# Substitutions in an antibody Fv against ribosomal protein eL31

The target is large ribosomal subunit protein eL31 from Aeropyrum pernix: MPSEGTWVYVVNLRRVYWGRRTRRAIRAVRMVREFVRRHTKADEVVIDNELNNYIWSRSREKPPARVKIIVSIREEEPEEGGERIRKAVVRLAGRKLRPGRYKG

The starting Fv, numbered sequentially along each chain: VH: QVQLQQSGPRLVRPSQTLSLTCAISGDSVSSDSAAWSWIRQSPSRGLEWLGRTYYRSDWYNDYAVSVKSRITVNPDTSRNQFTLQLNSVTPEDTALYYCARHDYDSFGYYFDYWGQGTLVTVSS VL: QSALTQPASVSGSPGQSITISCTGTSSDVGSWNYVSWYQQHPDKAPKVLLYEVSNRPSGVSSRFSGSKSGNTASLTISGLQAEDQADYHCSSYTYDSTWVFGGGTKLTVL

All complexes here are computed models, so every binding outcome is a prediction, not a measurement.

## Candidate 1

The substitutions are S to Y at both heavy position 57 and light position 26. The heavy serine rests against target S57, and the light serine's backbone hydrogen-bonds to target R74.

The pair is predicted to be neutral, so the starting design remains the template. Heavy Y57 covers target Y54, S57 and R58, and light Y26 bonds to target E76 and K87, but the extra contact brings no evident gain.

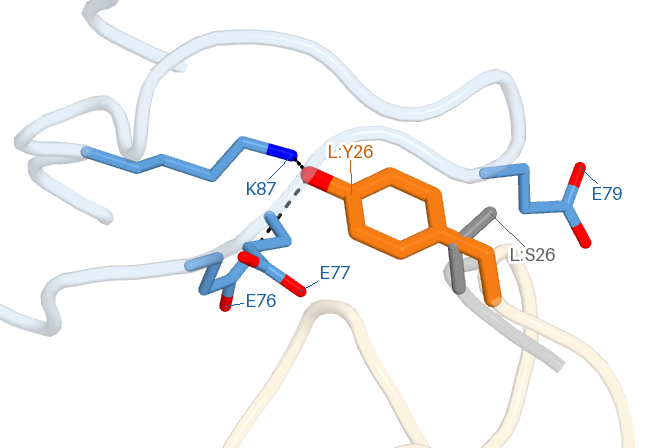
S to Y at light position 26 (old side chain gray, new orange), with target E76, E77, E79 and K87 in blue. In every panel, a dashed line is a polar contact in that particular model; the description keeps to bonds found in a majority of the models.

## Candidate 2

The light chain takes S to D at position 27, S to G at 31, N to D at 33 and S to T at 36. Light S31 hydrogen-bonds to target R74, which light S27 grazes; light N33 meets target G104, and light S36 has no partner.

Computed binding goes up slightly, making this the template. Light D33 forms a salt bridge with target R74, plausibly more than replacing the serine's bond.

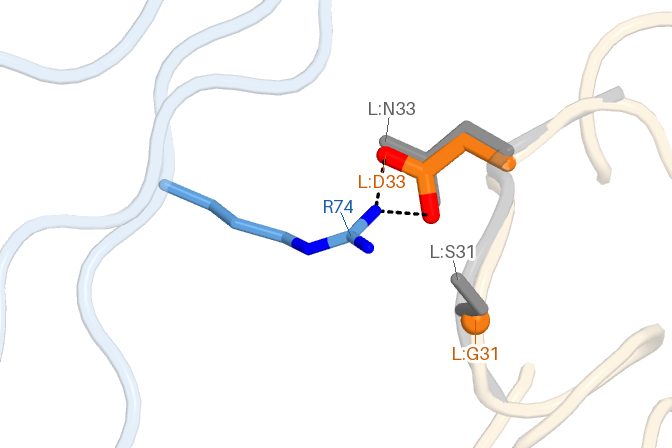
N to D at light position 33 and S to G at 31, beside target R74.

## Candidate 3

This candidate combines S to W at heavy position 106, E to D at light 52 and Y to A at light 95. The serine's backbone bonds to target R91, the glutamate pairs with target K103, and the tyrosine touches target V46 and K87.

Computed binding goes down. The complex cannot be modelled reliably, so contacts offer no explanation.

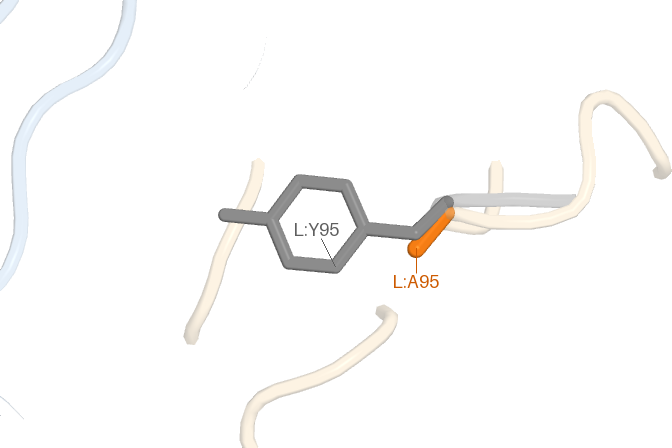
Y to A at light position 95, with no target residue near enough to draw.

## Candidate 4

The heavy chain takes R to Y at position 56 and D to K at 58; the light takes D to S at 27 and 96, and E to Y at 52. Heavy R56 lies against target Y54 and L92, light E52 pairs with target K103, and the aspartates make little or no contact.

The set is predicted to be beneficial and is carried forward. Heavy Y56 adds target A93 and R95, heavy K58 reaches target S57, and light Y52 hydrogen-bonds to target T6 and S72. Any of these could contribute.

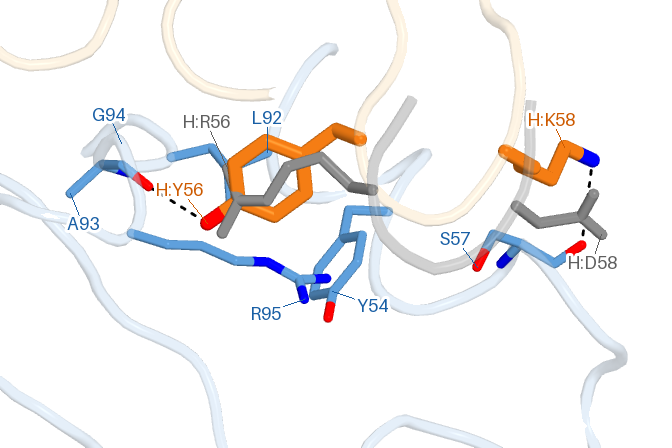
R to Y at heavy position 56 and D to K at 58, near target Y54, S57, L92, A93 and R95.

## Candidate 5

Next come S to Q at heavy position 106 and G to Y at light 31. The old residues bond through their backbones, to target R91 and R74 respectively.

Together they are predicted to be deleterious. Heavy Q106 keeps its bond, but light Y31 settles on target V46 while light Y95 loses target V46 and K87. The two rings may compete for one site.

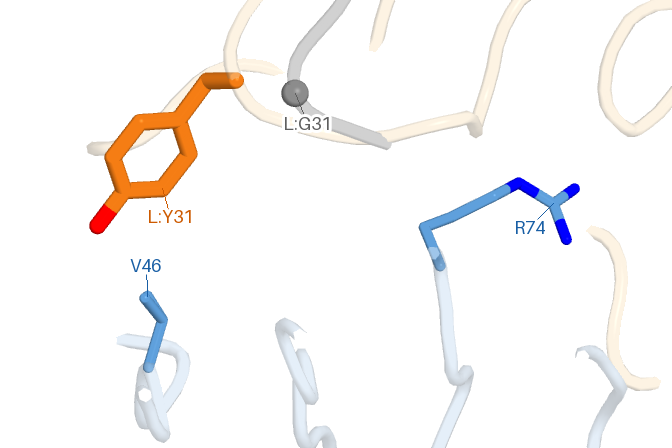
G to Y at light position 31, with target V46 and R74.

## Candidate 6

H to Q at heavy position 102 and Y to W at heavy 109 accompany W to F at light 32. The histidine has no stable contact, the tyrosine touches target E50 and R91, and the tryptophan spans target D48, V89 and R91.

Computed binding goes down. Light F32 gives up target D48 and R91, and heavy W109 lacks the hydrogen bond to target E50. Either loss could be responsible.

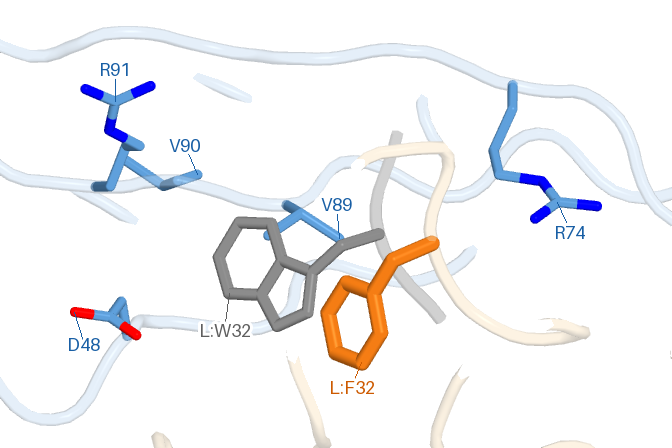
W to F at light position 32, among target D48, R74, V89 and R91.

## Candidate 7

Here we have F to N at heavy position 107 and Y to Q at light 34. The phenylalanine leans on target Y102 and K103, the tyrosine on target R91.

The predicted effect is neutral, and the template stands. The binder shifts, with both new amides bonding to target R91, while heavy Y56 and S57 release target R95. Gains and losses may cancel.

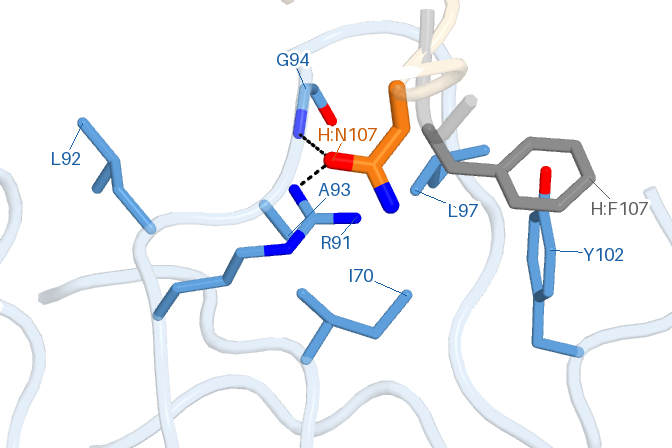
F to N at heavy position 107, near target I70, R91, G94 and L97.

## Candidate 8

The heavy chain takes Y to R at position 56 and H to Y at 102. The old tyrosine contacts target Y54, L92, A93 and R95; the histidine has no lasting partner.

Computed binding goes up slightly, and both are kept. Heavy R56 retains target Y54 and L92, so a ring seems unnecessary there. Heavy Y102 hydrogen-bonds to target E50, and heavy Y54 and Y60 gain contacts on the same helix, perhaps explaining the improvement.

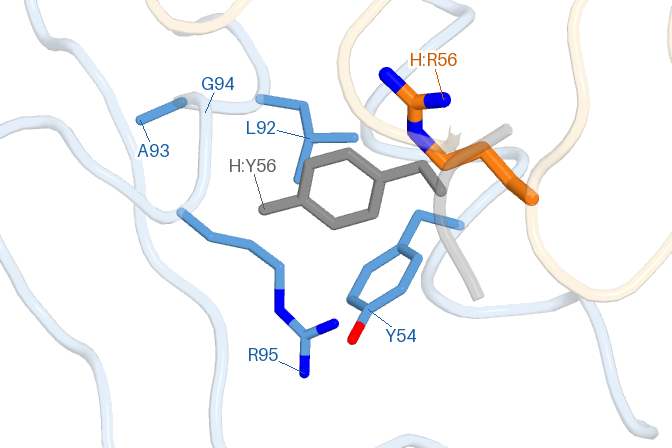
Y to R at heavy position 56, with target Y54, L92, A93 and R95.

## Candidate 9

The heavy substitutions are S to D at position 57, Y to Q at 102 and Y to W at 109. Heavy S57 brushes target S57 and R58, heavy Y102 bonds to target E50, and heavy Y109 contacts target I70, R91 and L92.

The combination is predicted to be beneficial and becomes the template. Heavy D57 pairs with target R58, and heavy W109 lies against target R91. A broad indole suits arginine's flat cationic group, which may help offset two lost interactions with target E50.

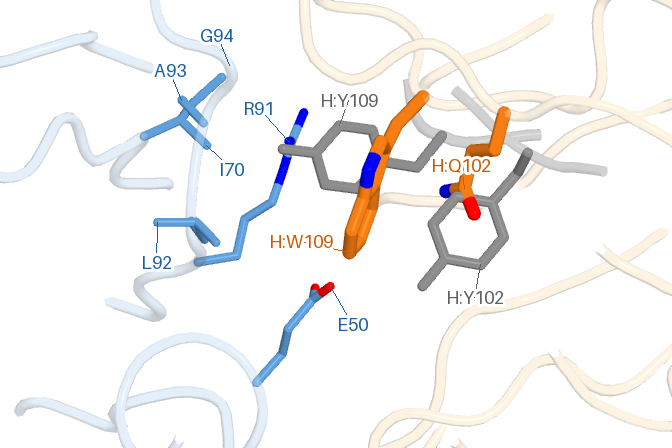
Y to W at heavy position 109 and Y to Q at 102, near target E50, I70, R91 and L92.

## Candidate 10

S to E at heavy position 31 replaces a serine with no regular target contact.

Computed binding holds level, and the template keeps serine. The glutamate forms a salt bridge with target R95, perhaps only repaying the cost of desolvating the charges.

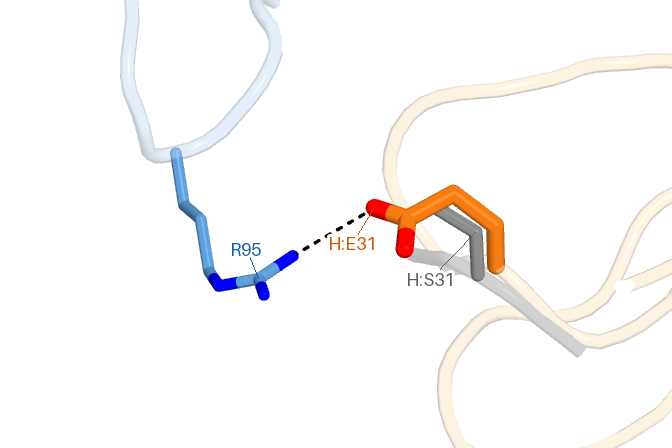
S to E at heavy position 31, beside target R95.

## Candidate 11

R to K at heavy position 101 alters a residue that does not engage the target.

It is predicted to be neutral and is not retained. Lysine preserves the charge and likewise finds no partner.

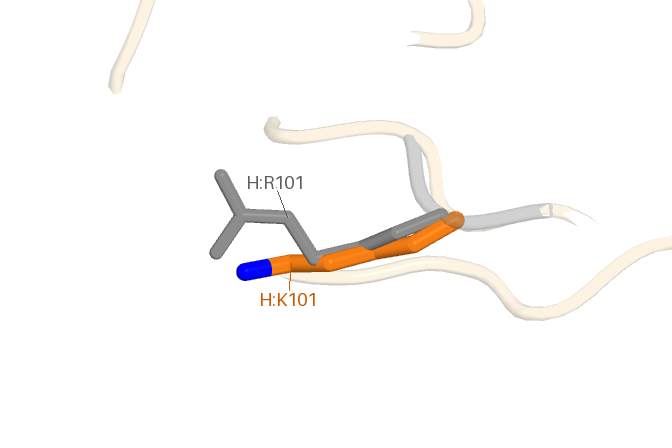
R to K at heavy position 101, with no target residue in range.

## Candidate 12

D to S at heavy position 57 joins R to K at heavy 101 and S to Q at light 96. The aspartate pairs with target R58, the arginine has no partner, and the serine skims target N49.

Computed binding is about unchanged, leaving the template in place. Heavy S57 hydrogen-bonds to target S57 and the others make no persistent contact, so the salt bridge appears dispensable.

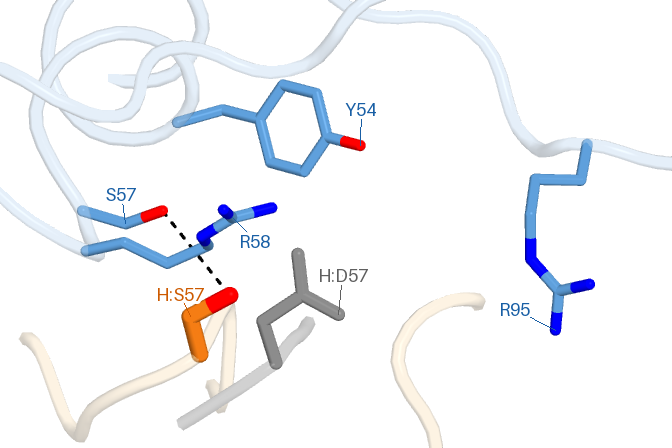
D to S at heavy position 57, with target Y54, S57, R58 and R95.

## Candidate 13

The substitutions are D to E at heavy position 57, Q to H at heavy 102 and R to K at light 56. Only the aspartate has a partner, target R58.

The prediction is neutral, and none is adopted. Heavy E57 preserves the salt bridge, suggesting that either acid fits.

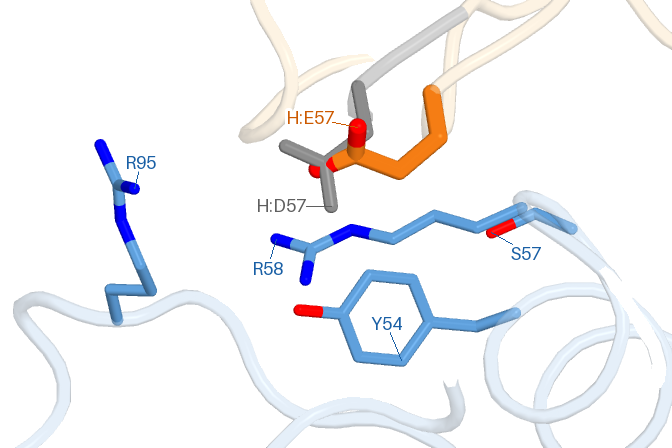
D to E at heavy position 57, with target Y54, S57, R58 and R95.

## Candidate 14

The heavy chain takes D to S at position 57 and W to Y at 109, replacing partners of target R58 and R91 respectively.

Computed binding goes down, although heavy Y109 and R52 regain bonds to target E50. Since serine at heavy 57 is tolerated in candidate 12, losing the tryptophan is the likelier cause. That also points to light F32 as the problem in candidate 6.

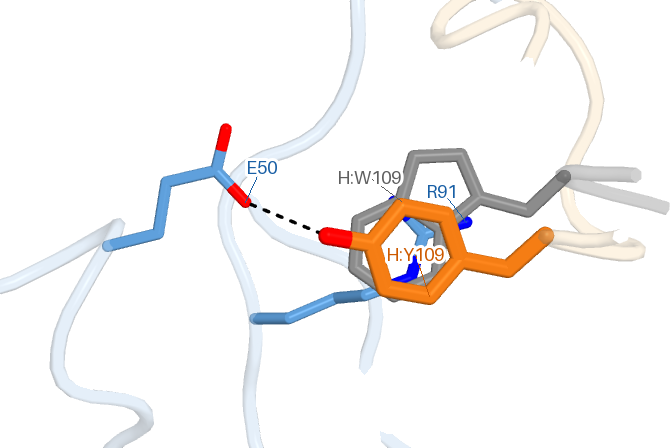
W to Y at heavy position 109, with target E50 and R91.

## What this target wants from a binder

Candidate 9 is the best design, with predicted binding far above the start and an interface modelled with moderate confidence: VH: QVQLQQSGPRLVRPSQTLSLTCAISGDSVSSDSAAWSWIRQSPSRGLEWLGRTYYRDKWYNDYAVSVKSRITVNPDTSRNQFTLQLNSVTPEDTALYYCARQDYDSFGWYFDYWGQGTLVTVSS VL: QSALTQPASVSGSPGQSITISCTGTSSDVGGWDYVTWYQQHPDKAPKVLLYYVSNRPSGVSSRFSGSKSGNTASLTISGLQAEDQADYHCSSYTYSSTWVFGGGTKLTVL

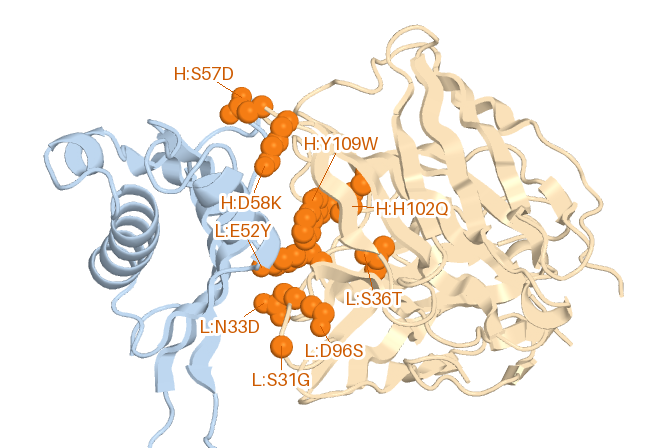
The final complex, target pale blue and binder pale orange, with side chains that differ from the start as orange spheres.

The predictions favor large aromatics around target R91, especially tryptophan at heavy 109 and light 32, although neither is tested alone. The preferred light chain also has glycine at 31 and an acid at 33 beside target R74, tyrosine at 52 against target T6 and S72, and tyrosine at 95 against target V46 and K87.

Heavy Y54, R56, K58, Y60 and Y104 line the target helix from E50 to S57, while heavy 57 tolerates serine, tyrosine or either acid. The models argue against shrinking the tryptophans or crowding light Y95 with a bulky residue at light 31, and an extra salt bridge alone need not raise computed binding.